# Mutating a nanobody against a bacterial PilZ domain-containing protein

The target is a bacterial PilZ domain-containing protein.

Target sequence: MTSPMERRRFSRITVSLPVEYHTRLPDTDAPFQGQGVLRDISLGGTYFHVDPDTSFQPGQILSLTVFAPLPYLEDTDITHLQATGEVIRFDPPAPNRPQAGVALNFLGDLTFCTTPAQPMF

Starting nanobody, numbered sequentially along the chain: QVQLQESGGGLVQPGGSLRLSCAASGDISSIALFGWYRQSPGKQRELVATITSDGFILHVYSVKGRFTISRENAKNAWYLQMNSLKPEDTGVYYCHANLRSGGYSWGQGTQVTVSS

Modelled complex:
Amino acid sequence: MTSPMERRRFSRITVSLPVEYHTRLPDTDAPFQGQGVLRDISLGGTYFHVDPDTSFQPGQILSLTVFAPLPYLEDTDITHLQATGEVIRFDPPAPNRPQAGVALNFLGDLTFCTTPAQPMF
Amino acid sequence: QVQLQESGGGLVQPGGSLRLSCAASGDISSIALFGWYRQSPGKQRELVATITSDGFILHVYSVKGRFTISRENAKNAWYLQMNSLKPEDTGVYYCHANLRSGGYSWGQGTQVTVSS
């Protein structure tokens, strides 16, 4: 029987996939959304890159969509993953990495979706 | 169902250019998200660029400014213009489409080799 800590330490895979995020700005409650590129993902969380003029704060809640082709799921009808998560770290752009980075902890289970993706646009 | 077929790969010297094409047939109107992916020897397949049905474009950082994804609606075709090619760009390039009806489709791949 695995401990709660070991259940959070799922195998983390490195994969480059398109992602889309949605949130609401804390001061205005206005919708805010954008795209990025996944760097890695586990059942418990993810790290992804966003446009350098984008920023987030720890504690901010995001809805995240990760689009296929998903490793180990290519023989299925699954088109995307859906998750809600909390930002635990934001890495601003740096001279050797012009994109910003976001570390996100998932607040619940990943949803594996077969319905058509709803791209931001 | 949708069928995808890549073309335009080949051997090119560093600094050169290639244009990849992906022709689609079948239920074209079901394509919601189109992407180019590549797989280099010994590496996992990786995203290169995407374009949504509404025309929103994403390029990964390693190709930004050098590669351009585009779509020609009249021909049901998508393209990847690849300029300033580097040996690191060598790999098999695949087109991929996510479908509004659910599911997805892959092309068979086209080899791009960047070598002196």
């Amino acid at each position: 029987m695995t401990s709660p800590m070991e259940r959070r330490r799922f195998s983390r895979i490195t994969v480059s996939l398109p992602v889309e995020y949605h949130t609401r700005l804390p001061d205005t409650d206005a919708p805010f959304q954008g795209q990025g590129v996944l760097r890695d993902i586990s059942l418990g969380g993810t790290y992804f890159h966003v446009d350098p003029d984008t920023s987030f704060q720890p504690g901010q809640i995001l809805s995240l969509t990760v689009f296929a082709p998903l490793p180990y799921l290519e023989d299925t009808d699954i088109t995307h993953l859906q998750a809600t998560g909390e930002v635990i770290r934001f890495d601003p752009p740096a001279p050797n990495r012009p994109q910003a980075g976001v570390a996100l902890n998932f607040l619940g289970d990943l949803t594996f979706c077969t319905t058509p993706a709803q791209p931001m646009f | 169902q949708v069928q995808l077929q890549e073309s335009g790969g080949g051997l090119v010297q560093p600094g050169g250019s290639l244009r990849l094409s992906c022709a689609a047939s079948g239920d074209i109107s079901s394509i919601a998200l189109f992407g180019w992916y590549r797989q280099s020897p010994g590496k996992q397949r990786e995203l290169v660029a995407t374009i949504t049905s509404d025309g929103f474009i994403l390029h990964v950082y390693s190709v930004k400014g050098r590669f351009t994804i585009s779509r020609e609606n009249a021909k049901n075709a998508w393209y990847l213009q690849m300029n300033s090619l580097k040996p690191e760009d060598t790999g098999v390039y695949y087109c991929h489409a996510n479908l509004r009806s659910g599911g997805y489709s892959w092309g068979q791949g086209t080899q791009v080799t960047v070598s002196s």

All structures and changes in binding described here are computed predictions, not measurements.

## CDR1 beside target F67

Here is the call for L33I: predicted binding is down. In the starting design, our first baseline, binder L33 rests against target F67. Isoleucine keeps that contact and also reaches target P18 and F121. However, binder R45 loses its salt bridge to target E74, and binder L47 loses its backbone hydrogen bond to target S16 and its contact with P18. The local gain may not cover these framework losses.

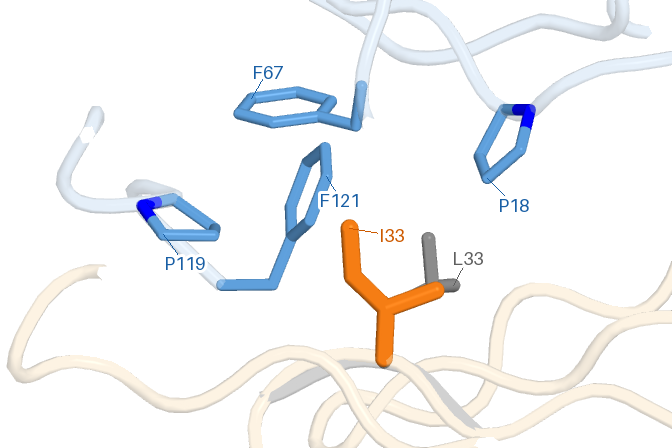
L33I near target P18, F67, P119 and F121, with the old binder laid onto the new pose, the old side chain gray, the new one orange and target residues blue. Here and below, any dashes link polar atoms that lie close in one sampled model; the description keeps to bonds found in a majority of the models.

For the binder in complex with the target, L33W is predicted to be strongly affinity-reducing. The mutant cannot be placed reliably, so its contacts are unknown. Tryptophan may simply be too large for the space beside target F67. The baseline keeps L33.

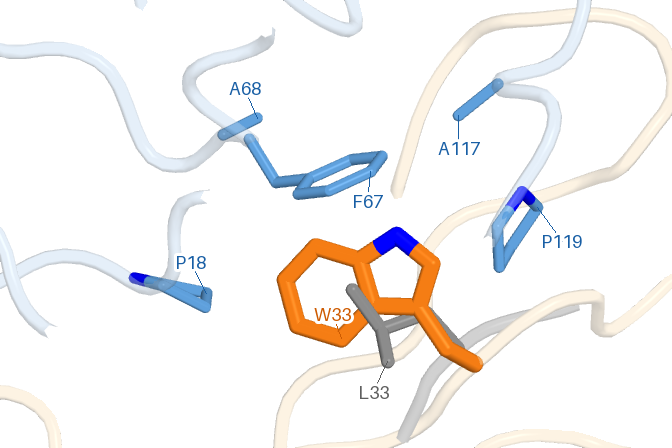
L33W laid onto the earlier design's pose, with target P18, F67, A68, A117 and P119.

## The CDR3 and CDR2 loops

If you make G102D in this binder, predicted binding drops sharply. Binder G102, in CDR3, only grazes target T79 and P116, and the mutant has no trustworthy docked position. Aspartate adds bulk and charge while restricting the backbone, and any of these could be responsible.

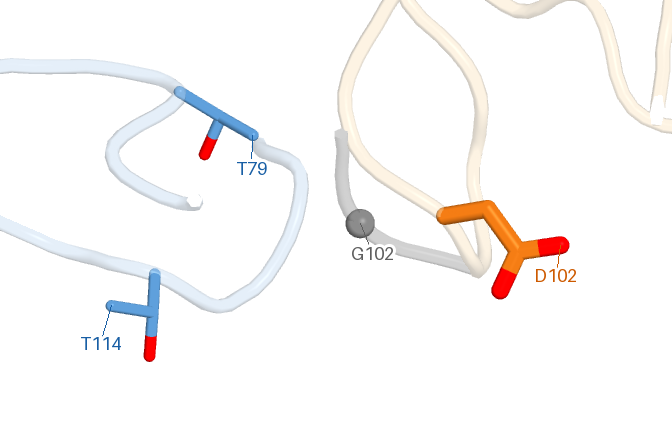
G102D with target T79 and T114.

The call for T52V is that predicted binding is down. Binder T52, in CDR2, lightly brushes target Q35, P119 and F121, and with valine the model of the complex becomes uncertain. The two side chains have nearly the same shape, which suggests that threonine's hydroxyl matters.

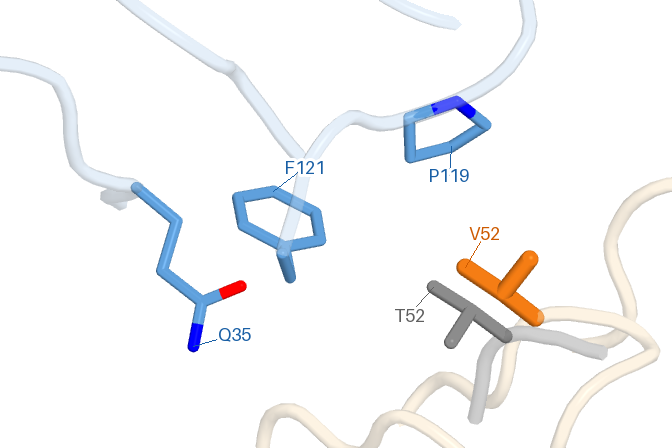
T52V with target Q35, P119 and F121.

In the complex, G103T is expected to reduce affinity. The CDR3 glycine makes only a glancing contact with target T79, and threonine finds no lasting partner. Binder R45 loses its salt bridge to target E74, while binder L58 and H96 come away from target V37 and A68, respectively. A branched residue may distort the loop enough to unsettle the wider interface. The starting design remains the baseline.

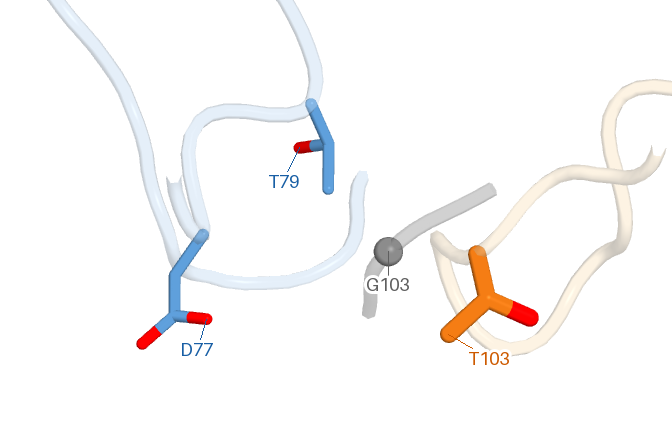
G103T with target D77 and T79.

Make D54A, and predicted binding goes up. Binder D54, in CDR2, lies against target F121, whereas the shorter alanine scarcely reaches it. A salt bridge also appears between binder K64 and target D51. Holding a carboxylate against a nonpolar ring can cost it favorable contact with water, so removing the charge may help, as may the new bridge. D54A joins the baseline.

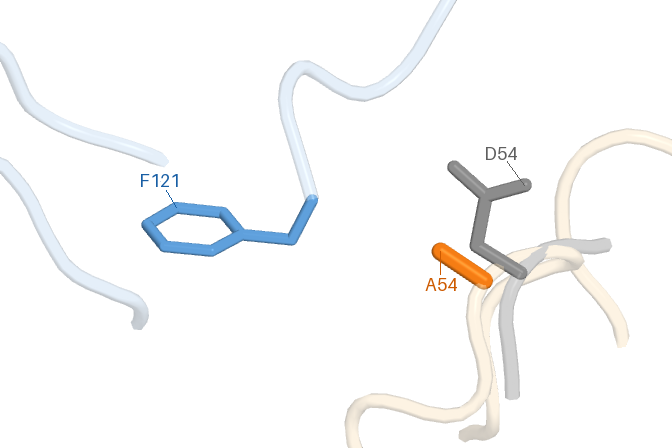
D54A beside target F121.

## CDR2 along target V37 and F121

Here is the call for L58F: predicted binding is flat. Binder L58 covers target P18, Q35 and V37, and phenylalanine trades P18 for G36. Binder Y61 gains target P52, but binder L47 loses target L17 and binder H96 loses target A68. These exchanges appear to cancel, and the baseline keeps leucine.

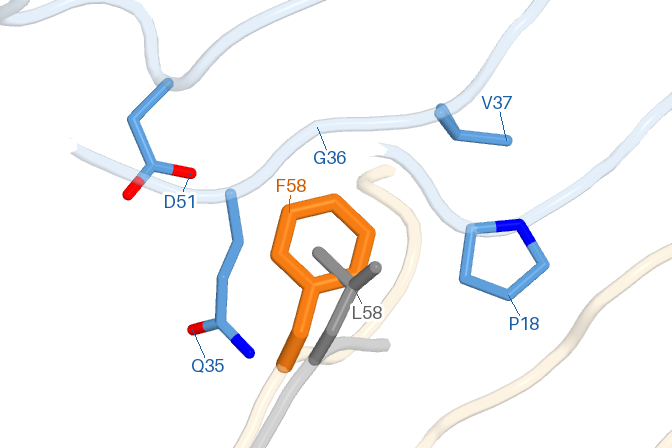
L58F with target P18, Q35, G36, V37 and D51.

The L58T mutant is predicted to have lower affinity for the target. Threonine only skims target Q35 and V37 and gives up P18. Binder L33 picks up P18, but the bridge from binder K64 to target D51 disappears. A short, polar side chain probably leaves this patch poorly covered, and the mutation is dropped.

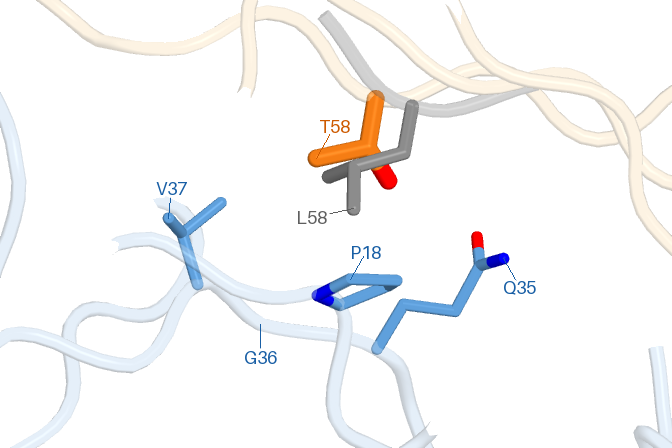
L58T with target P18, Q35, G36 and V37.

If you make F56Y, predicted binding stays put. Either ring at binder position 56 leans on target F121, and the added hydroxyl finds no new partner. The baseline is unchanged.

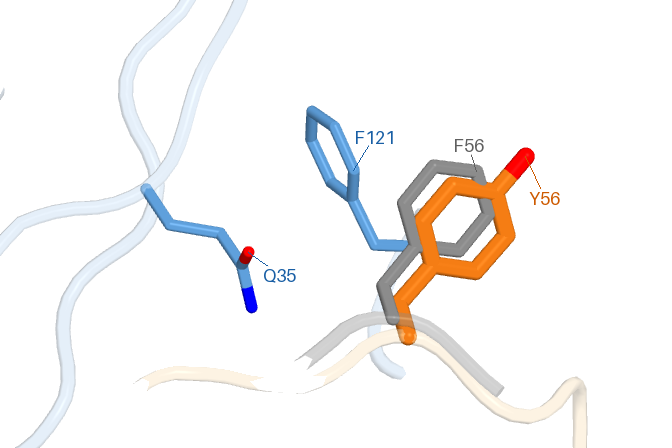
F56Y with target Q35 and F121.

For F56V, the call is that predicted binding is up. Valine still meets target F121, although binder A32 loses its contact with target P119. The contacts alone do not explain the gain. Perhaps a compact nonpolar group fits beside F121 more easily than either aromatic ring. The baseline now carries D54A and F56V.

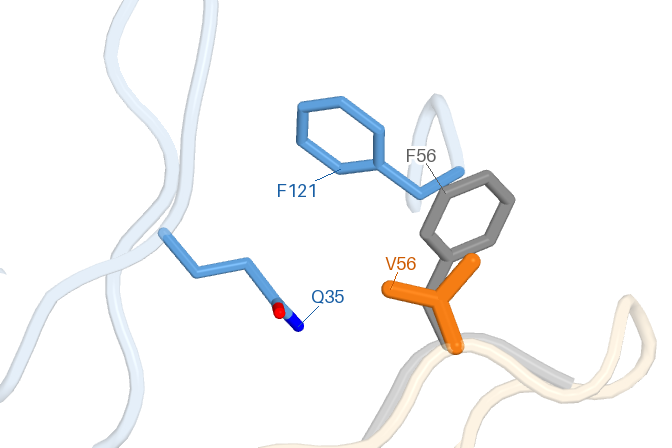
F56V with target Q35 and F121.

## CDR3 beside target A68 and P69

For the bound nanobody, H96T is predicted to be an affinity-reducing mutation. Binder H96 sits against target A68 and P69, and threonine keeps no stable contact with the target. Binder Y104 gains target P69 but loses its hydrogen bond to the backbone of target E74, while binder Y37 gains target L17. The histidine ring seems to fill space that threonine cannot, so H96 stays.

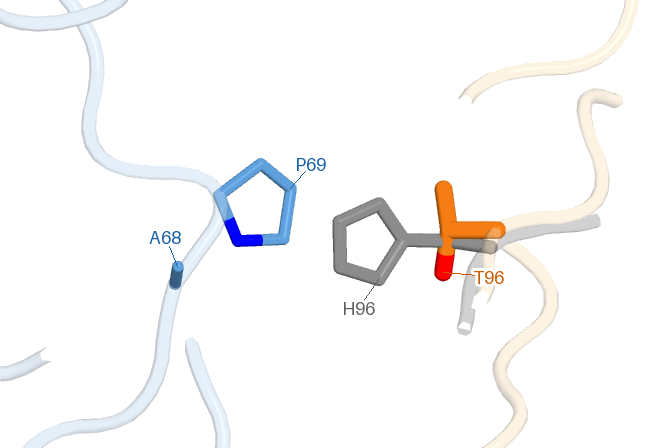
H96T with target A68 and P69.

With N98V in the binder, predicted binding holds level. Asparagine's hydrogen bond to the backbone of target A68 gives way to valine's contact with target T79. Binder L33 loses target P119, and binder R45 loses its bridge to target E74. The new contact may compensate, and evidently neither polar link is indispensable here. The baseline retains N98.

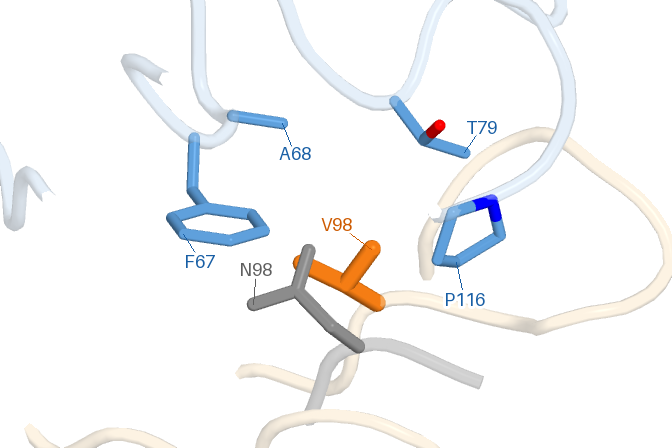
N98V with target F67, A68, T79 and P116.

## Across the CDRs

Here is the call for T52I: predicted binding is down. In this baseline, binder T52 nestles against target F121 and hydrogen-bonds to its backbone. Isoleucine cannot make that side-chain bond and meets target Q35 instead, as the whole binder shifts. Binder V56 also moves from F121 to Q35, and binder S53 gains a hydrogen bond to target E20. Binder L33 loses target P119, and binder N98 loses its bond to target A68. Together with T52V, this suggests that the hydroxyl helps hold CDR2 in place, and threonine is kept.

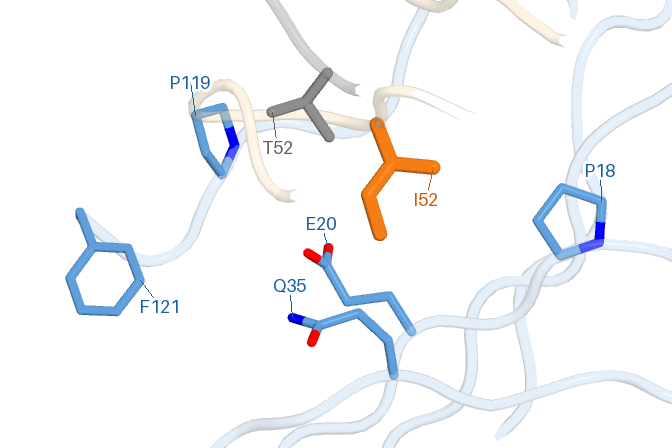
T52I with target P18, E20, Q35, P119 and F121.

On the baseline that now includes V56, L58F is predicted to be affinity-neutral. Phenylalanine keeps leucine's contacts with target Q35 and V37 and adds G36. Binder Q44 gains a hydrogen bond to the backbone of target T14, while binder H96 again loses target A68. The ring seems to be tolerated without net benefit and is not carried forward.

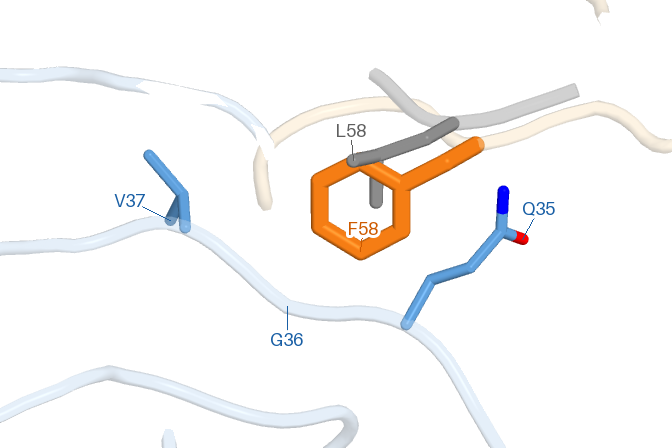
L58F with target Q35, G36 and V37.

If you make R100S, predicted binding goes up. At this CDR3 position, arginine and serine both make only faint contact with target P116 and Q118, so the contacts offer no explanation. A long, charged side chain with no firm partner may cost more to accommodate than it returns. R100S joins D54A and F56V in the baseline.

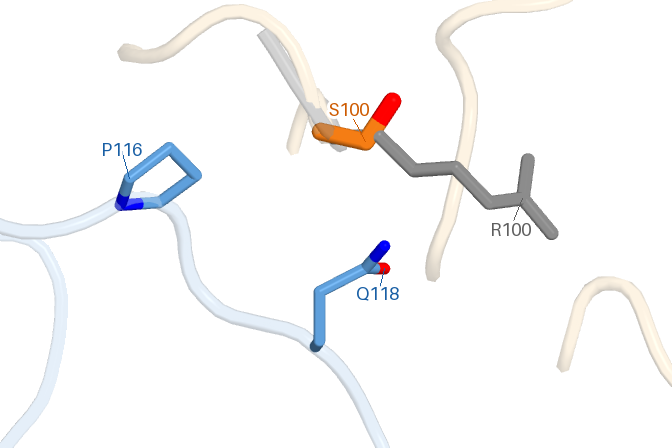
R100S with target P116 and Q118.

The call for L33I on this baseline is that predicted binding is flat. Leucine and isoleucine both lie against target F67 and P119, and the earlier framework losses do not recur. The same mutation can therefore fare differently as the rest of the binder changes. L33 stays.

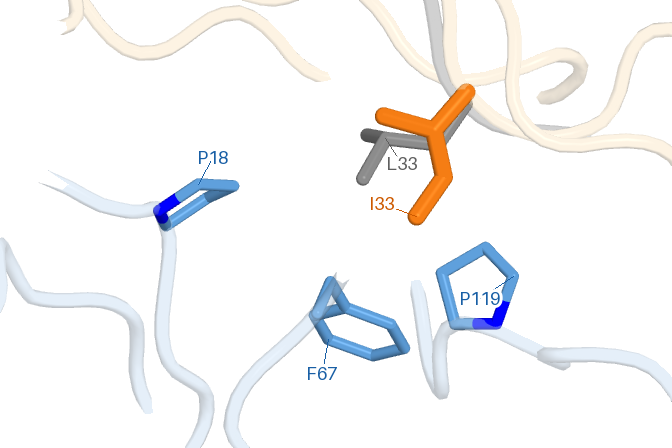
L33I with target P18, F67 and P119.

In the complex, the reversion V56F is expected to reduce affinity. Both side chains touch target F121, so the contacts again do not separate them. The result does confirm the preference for valine, now with S100 present, and the baseline keeps V56.

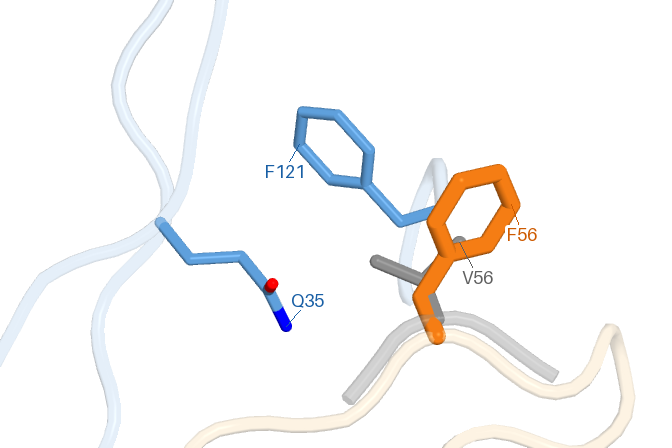
V56F with target Q35 and F121.

Make L58Y, and predicted binding falls steeply. Tyrosine meets target Q35 and G36 but gives up leucine's contacts with P18 and V37. Binder L47, T52 and H96 also lose their contacts with target L17, F121 and A68, respectively. Since phenylalanine is tolerated on earlier baselines, the likely problem is the hydroxyl, whose added length and polarity may push the ring off V37. The baseline stands.

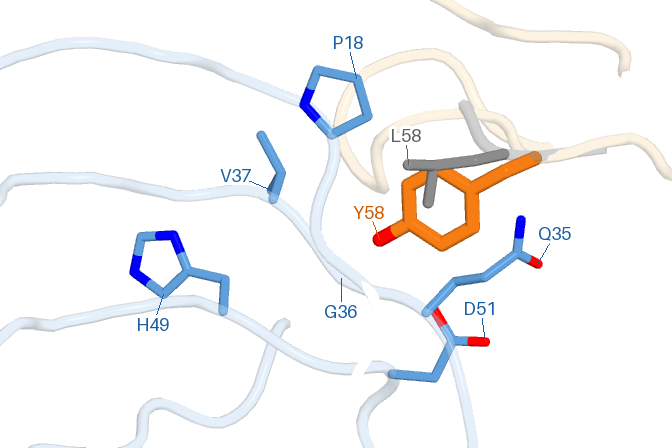
L58Y with target P18, Q35, G36, V37, H49 and D51.

## The resulting interface

The best design combines D54A, F56V and R100S. It is predicted to bind far better than the starting nanobody, and its interface is modelled with confidence.

Final sequence: QVQLQESGGGLVQPGGSLRLSCAASGDISSIALFGWYRQSPGKQRELVATITSAGVILHVYSVKGRFTISRENAKNAWYLQMNSLKPEDTGVYYCHANLSSGGYSWGQGTQVTVSS

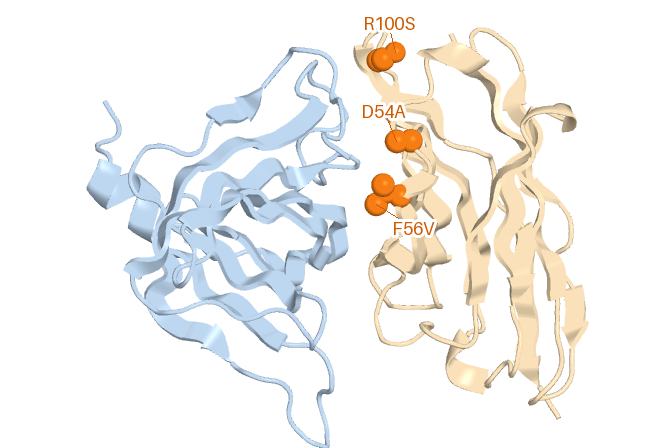
The whole final complex, with the target pale blue, the binder pale orange and the side chains that differ from the start as orange spheres.

The predictions favor nonpolar cover for the target's strands around P18 and V37, supplied by binder L47, T50, L58 and V60, with L47 also hydrogen-bonding to target S16. Position 58 takes leucine or phenylalanine. Beside target F67, binder position 33 suits a medium aliphatic residue, most consistently leucine.

The target's A68 and P69 loop is met by rings, namely binder Y37, H96, Y104 and W106, and H96 is favored over threonine. Binder R45 and Y104 make polar links to target E74, and binder Y61 rests on target P98 and Q99. These framework residues and Y104 are untested by mutation, so their roles come from the modelled structure alone.

Around target F121, the predictions favor a hydrogen-bonding threonine at binder position 52, alanine at 54 and valine at 56. In CDR3, they favor serine over arginine at 100 and glycine at 102 and 103, and accept asparagine or valine at 98. They disfavor tryptophan at 33, valine or isoleucine at 52, aspartate at 54 or 102, aromatic rings at 56, threonine at 103, and threonine or especially tyrosine at 58. Every predicted gain here comes from a smaller side chain, while the main nonpolar contacts stay covered.